The target is a bacterial SecDF P1 head subdomain domain-containing protein.

Target sequence: MRTALPLLVGVALTLAGCMPGATPAVQTVERHAPRPGVDVRLSAVDADGKGTQAQWQGETLALREPPIADSADIADVRYVLDAGQEPGLQIRYRPEARQRIHDGTAALVGQRAAISVDGRVLMVATVKGPFGESMMLSGLPSVAEAQALARHITGK

Starting minibinder: MRDWDIRVEPDGDDDTYFVYVDGRRVAVIQRDPNGRFVLNWYDLDDDDEDFDEILALVLAEFRRLRAAQ

Predicted starting complex, target first:
Amino acid sequence: MRTALPLLVGVALTLAGCMPGATPAVQTVERHAPRPGVDVRLSAVDADGKGTQAQWQGETLALREPPIADSADIADVRYVLDAGQEPGLQIRYRPEARQRIHDGTAALVGQRAAISVDGRVLMVATVKGPFGESMMLSGLPSVAEAQALARHITGK
Amino acid sequence: MRDWDIRVEPDGDDDTYFVYVDGRRVAVIQRDPNGRFVLNWYDLDDDDEDFDEILALVLAEFRRLRAAQ
Repeated sequence: MRTALPLLVGVALTLAGCMPGATPAVQTVERHAPRPGVDVRLSAVDADGKGTQAQWQGETLALREPPIADSADIADVRYVLDAGQEPGLQIRYRPEARQRIHDGTAALVGQRAAISVDGRVLMVATVKGPFGESMMLSGLPSVAEAQALARHITGK
Repeated sequence: MRDWDIRVEPDGDDDTYFVYVDGRRVAVIQRDPNGRFVLNWYDLDDDDEDFDEILALVLAEFRRLRAAQ
């Protein structure tokens, strides 16, 4: 019966060691614009094979020229980690570009679009509706790779 | 903390989800063939702090919906 001290120590350790970021919030780094010279693009995938050739998970894609959006249309990029521990990358478009991107993606409903960085395709999705404010990629291979990608794009 | 009304609803399958904030469709979430999700925003006239809060709630609701499937 000489063990009353462990309760106090246990409470202290719990308070010190068990303060997880338990609120449902994303973990992020600062937003930064794409660095000069990085080539981020949103492109339609051409079903007839016309355009710039790129690889996506063993598939050869033809990316239509011009892209719907490029690095000049991007306000900022950041790393995001959600409560499920999945690393993500958020790309936010400049307000001045949003209407054109919206109209360009509206013209693509039912067709595929690709996001690429320096010619490497990161994601392909069928356009289900117009968009133009931002895009978030999820399921990147790892936290380290998602952070490295964000640093590559932004130089930060 | 704002009291956002967040809904995430599948579009008849588990590859496409529509996102509503306060009754307005603001985004779509789509799975590619390899299981990655892309979240695309239509319009959300909010400052950065509100956007981050909404994003966190949307992703939490999306994860809950997927876990129930």

The structures and binding effects described here, however plausible, are computed predictions rather than measurements.

The first candidate is D32N+L44M. Binder D32 rests against target M123, and the backbone of binder L44 hydrogen-bonds to target E133. The variant brings a predicted loss of affinity. It has no reliable bound arrangement, so neither mutation can be singled out, and the starting design remains the baseline.

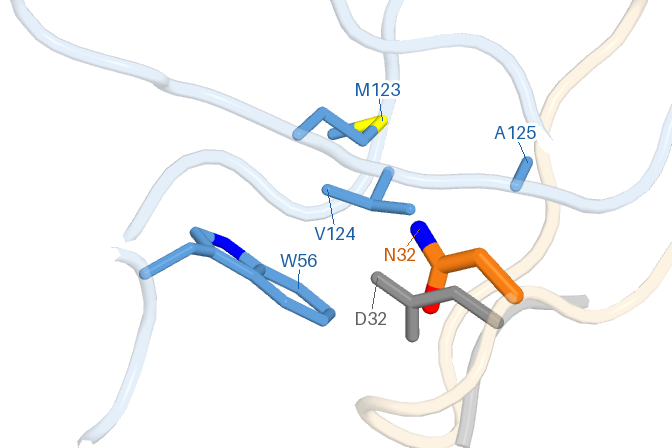
D32N near target M123, V124 and A125, with the old side chain gray, the new one orange and target residues blue. The close-ups each come from a single predicted structure, whose polar contacts are dashed; some don't hold up in repeat predictions, and the text doesn't count them.

Next comes R36E+N40Y+D48E+D52E. Binder R36 hydrogen-bonds to the backbone of target L122 and G139, and N40 touches target F131. Binder D48 forms a salt bridge with target R92, as D52 does with R31 and R78. Due to these mutations, the modelled interaction is severely undermined. Again the placement is uncertain, though reversing the charge at 36 is one suspect.

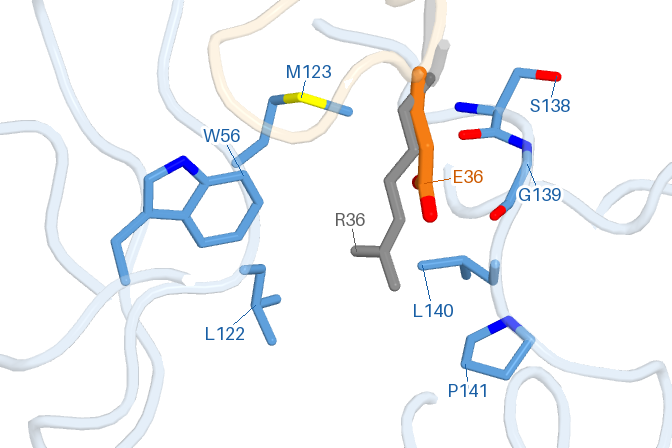
R36E, laid onto the earlier pose, near target L122, M123 and G139.

In Q30N+R36G+Y42Q+D46E, binder Q30 starts out touching target T126 and K128, R36 lies on M123 and G139, Y42 covers G129 through F131, and loop residue D46 has no steady partner. Here predicted binding improves, making this the baseline. N30 keeps the hydrogen bond to T126's backbone, G36 only grazes the target, and Q42 bonds to P130's backbone. E46 reaches target R31, Q90, R92 and S134, so its extra length may help, although the mutations cannot be separated here.

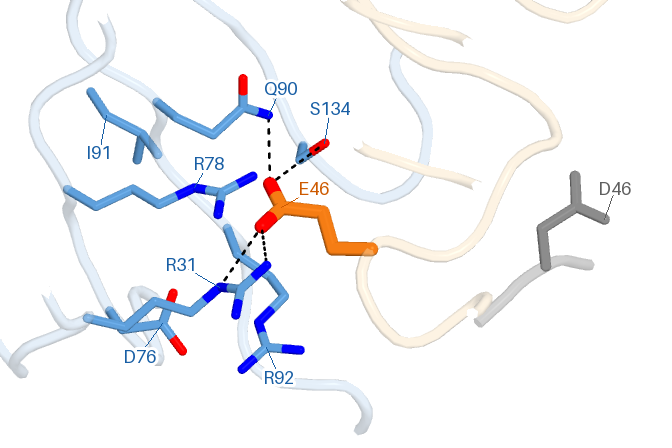
D46E, with the old binder laid onto the new pose, among target R31, Q90, R92 and S134.

L55F+L59I alters the binder's helix, where L55 touches target V26 and M136, and L59 touches D82 and M136. Predicted affinity falls. F55 loses V26, I59 trades M136 for A83, and binder A56 leaves target P24 and A25, suggesting that the reshaped helix sits less snugly.

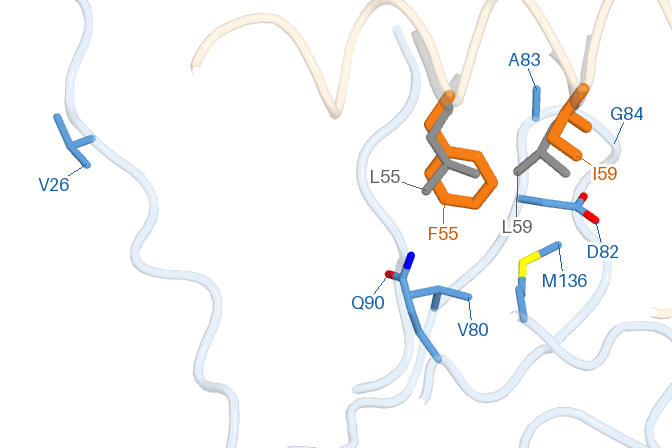
L55F+L59I near target V26, D82, A83 and M136.

D13N+L44F+D47V+D52E changes several acids. Binder D13, D47 and D52 pair with target K128, R92 and R78 respectively, while L44 brushes E133. With these mutations, the computed interaction weakens greatly. E52 pairs with R31 and R78, and F44 stays peripheral, but N13 and V47 have no steady partners. Their lost salt bridges are a plausible cause.

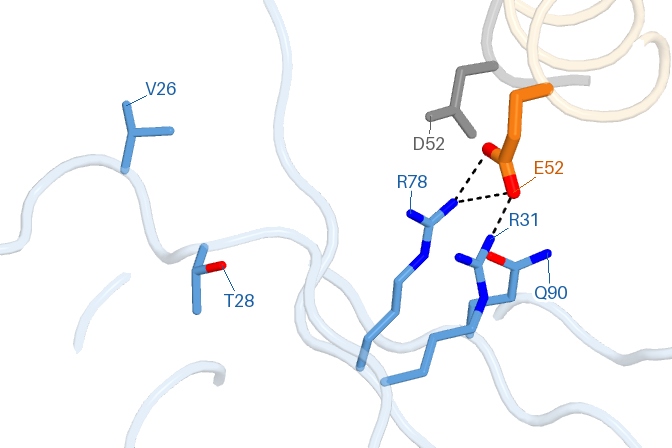
D52E near target V26, R31 and R78.

V38I concerns a binder strand residue lying on target M123, M135 and L137. Binding is predicted to be essentially unaffected, and the baseline keeps valine. I38 adds target A125, while binder D32 loses a hydrogen bond to target Q57. The greasy patch apparently accepts another methyl group without rewarding it.

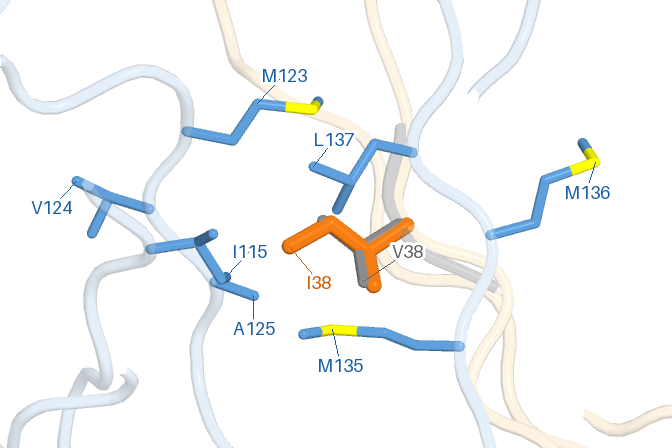
V38I beside target M123, A125, M135 and L137.

L55W enlarges the binder leucine that touches target V26 and M136. The result is a large predicted loss of affinity. W55 keeps M136 but exchanges V26 for V80, and binder D52 and A56 lose packing against target V26 and P24. The bulky indole probably displaces the helix.

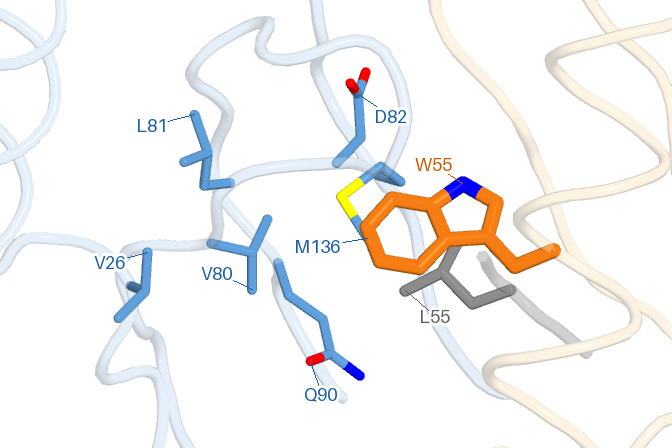
L55W among target V26, V80 and M136.

L55F+R63E pairs a change at that same leucine with one at binder R63, which forms a salt bridge with target D82 and touches G84. Together they sharply undermine the modelled interaction. F55 retains V26 and M136 this time, but E63 keeps only G84. Placing an acid near D82 likely hurts, though the phenylalanine may share the blame.

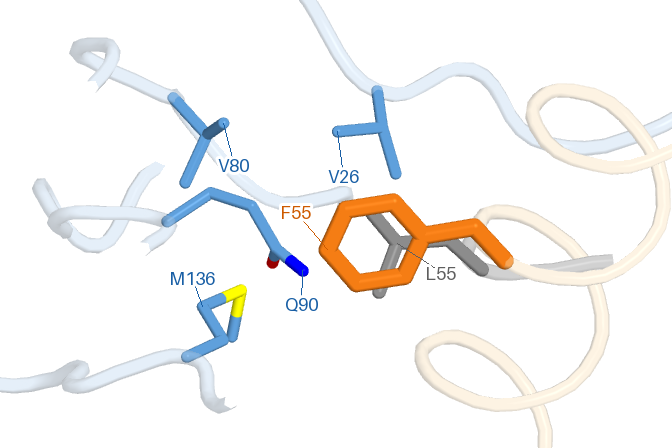
L55F near target V26, V80 and M136.

G36D adds a side chain where the binder only skims target M123, S138 and G139. Predicted binding suffers badly, and no dependable pose emerges. Together with the earlier R36E candidate, this suggests that an acid is unwelcome here, perhaps because it faces backbone carbonyls and a nonpolar methionine.

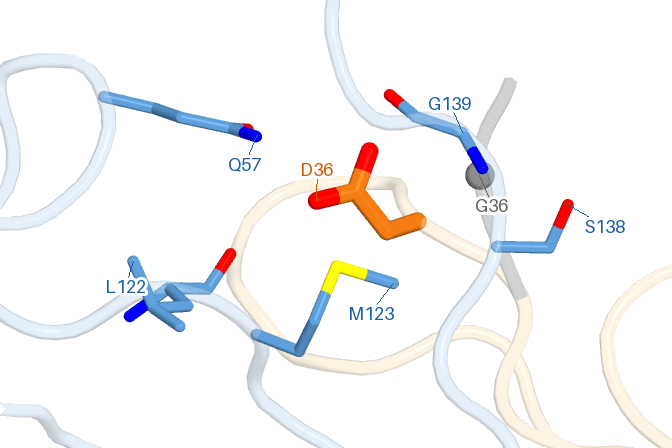
G36D, laid onto the earlier pose, near target M123, S138 and G139.

L44M now appears alone, at a binder loop position with just a glancing contact to target E133. Predicted affinity is about level, so the baseline stands. M44 is equally peripheral, which hints that D32N was the costlier part of the first candidate, although the baseline has since changed.

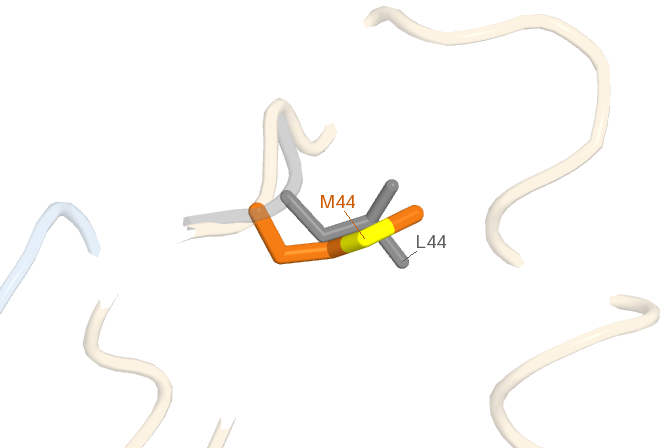
L44M, with no target residue close enough to draw.

V38L returns to the binder valine on target M123, M135 and L137. This mutation reinforces the modelled interaction and joins the baseline. L38 keeps M135 and L137 and extends to I115, A125 and F131. Leucine and isoleucine are isomers, so shape is the likely explanation: branching farther from the backbone lets leucine reach deeper into the patch.

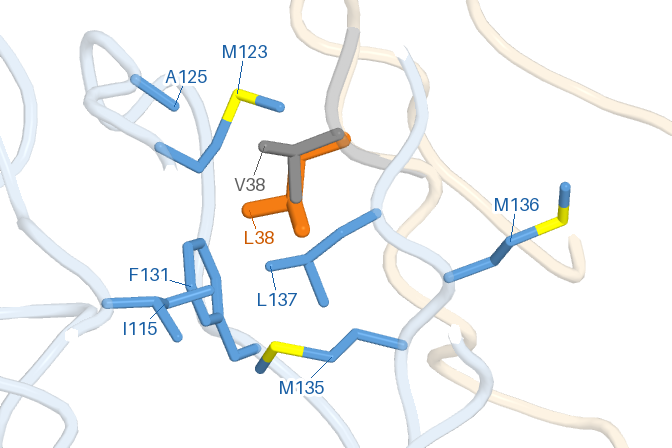
V38L among target I115, A125, F131, M135 and L137.

D14G+D15P replaces binder acids at a loop-to-strand junction, neither in steady contact with the target. Computed binding improves, and both are carried forward. The new residues also lack steady partners, so direct contacts do not explain the result. Glycine and proline may favor the local turn. Elsewhere, binder N30 gains packing on target K128, and binder D45 pairs with target R98.

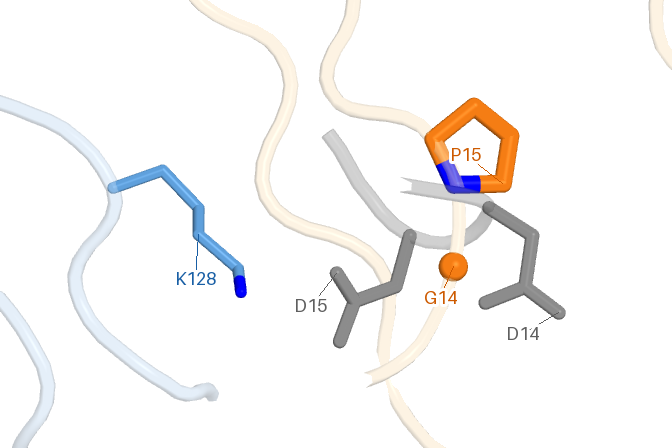
D14G+D15P with target K128.

F37Y+L39F changes binder strand residues whose backbones hydrogen-bond to target S138 and M136 respectively, with F37 also lying against S138. Predicted affinity drops. The backbone bonds survive and F39 contacts both target residues, but Y37 loses its packing and the D45 salt bridge to target R98 disappears. The larger side chains may nudge the strand out of its preferred position.

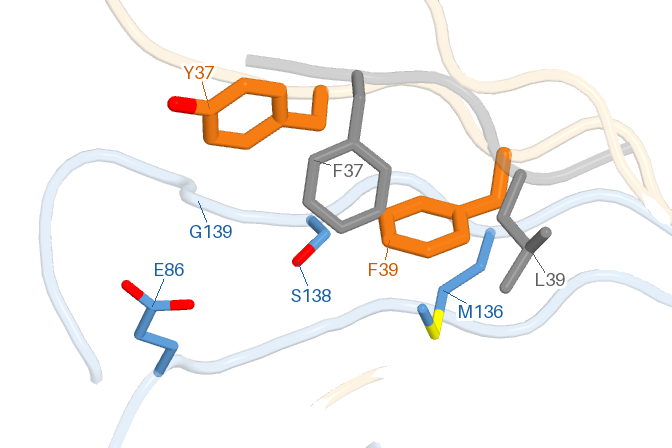
F37Y+L39F near target M136 and S138.

In L38V+L39V+E46D+L59I, binder L38 initially fills the target's hydrophobic patch, L39 bonds to M136's backbone, E46 pairs with R31, R78 and R92, and L59 touches D82 and M136. The modelled interaction is greatly weakened. V39 and I59 keep their partners, but V38 loses I115, M123 and F131, and D46 has no steady contact. Shorter reach at 38 and 46 is the likely problem.

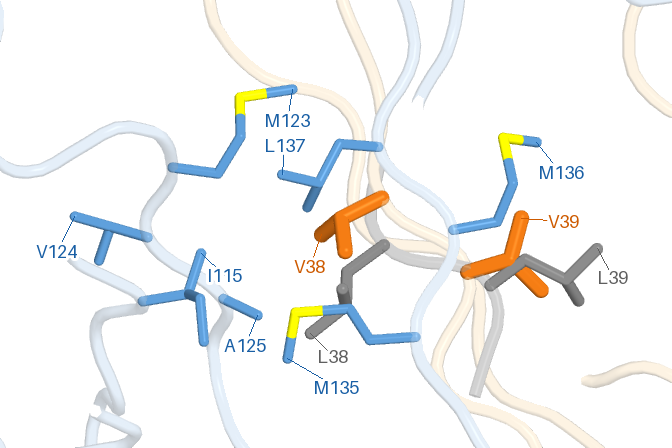
L38V+L39V near target I115, M123, M135, M136 and L137.

A56T+L57A alters the binder helix where A56 meets target P24 and A25, and L57 also meets P24. Binding is predicted to suffer. T56 touches A25 and hydrogen-bonds to V26's backbone, but neither new residue holds P24. The added bond apparently fails to repay the lost nonpolar packing.

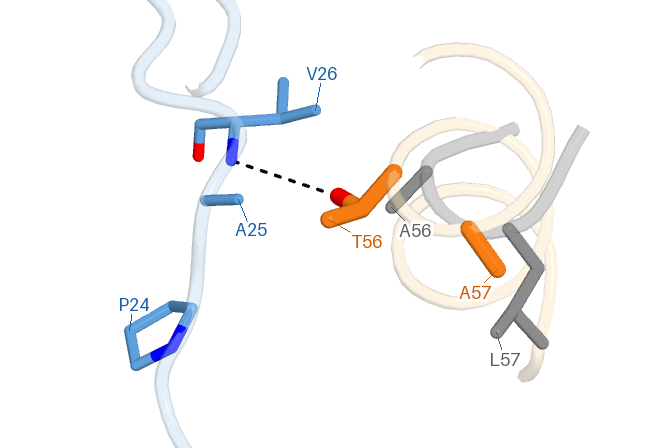
A56T+L57A beside target P24, A25 and V26.

D43V removes a binder acid close to the like-charged target E133. The variant shows a predicted loss of affinity. V43 hardly touches E133, and the contacts offer no clear explanation. Aspartate may suit this loop's shape or solvent exposure better than valine does.

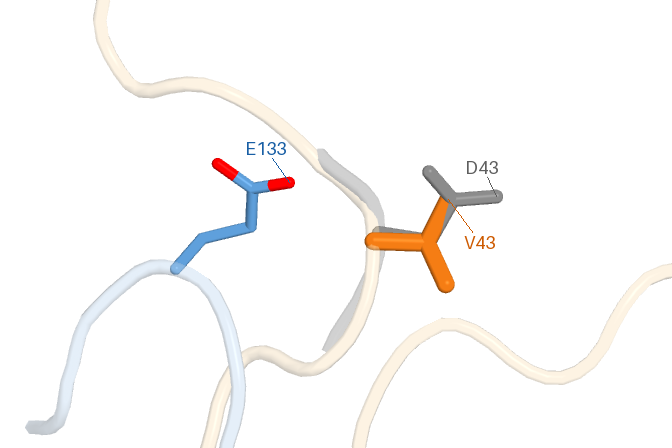
D43V near target E133.

E46D shortens the binder glutamate that pairs with target R31, R78 and R92 and hydrogen-bonds to Q90. Due to this one mutation, the computed interaction is severely undermined. D46 retains only R92. Since the charge is unchanged, the missing methylene probably leaves the carboxylate short of its other partners.

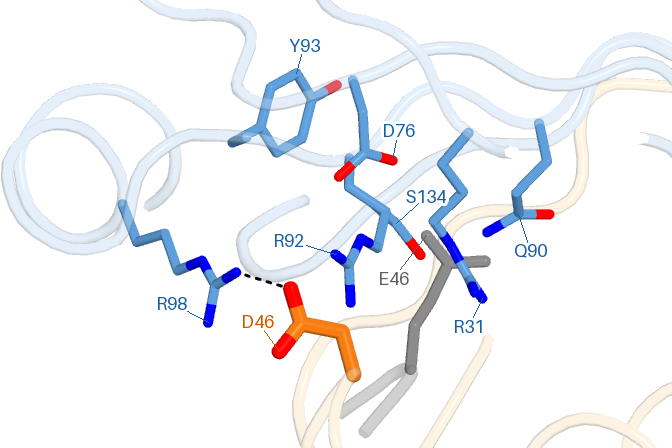
E46D near target R31, Q90 and R92.

The best design overall carries D14G+D15P+Q30N+R36G+V38L+Y42Q+D46E and is predicted to bind far better than the start.

Final sequence: MRDWDIRVEPDGDGPTYFVYVDGRRVAVINRDPNGGFLLNWQDLDEDDEDFDEILALVLAEFRRLRAAQ

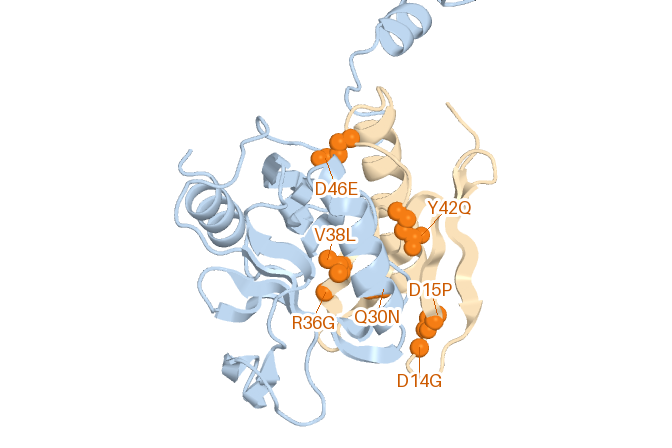
The final complex, with the target pale blue, the binder pale orange and side chains that differ from the start as orange spheres.

The predictions favor a binder whose strand residues 37, 39 and 41 pair backbone to backbone with the target stretch from E133 to S138. Beside that pairing, leucine at binder 38 best fills the patch around target I115, F131, M135 and L137. Binder 46 needs the reach of glutamate to engage target R31, R78 and R92. Acids at binder 13, 47 and 52 complement target K128, R92 and R78, while arginine at 63 complements target D82, though these were changed only in combinations.

On the helix, the models prefer leucines at binder 55, 57 and 59 and alanine at 56, covering target P24 through V26, D82 and M136. Away from the interface, they favor glycine and proline together at 14 and 15. They discourage an acid at 36, aromatic bulk at 55, enlarging 37 and 39 together, valine at 43 and a shorter side chain at 46.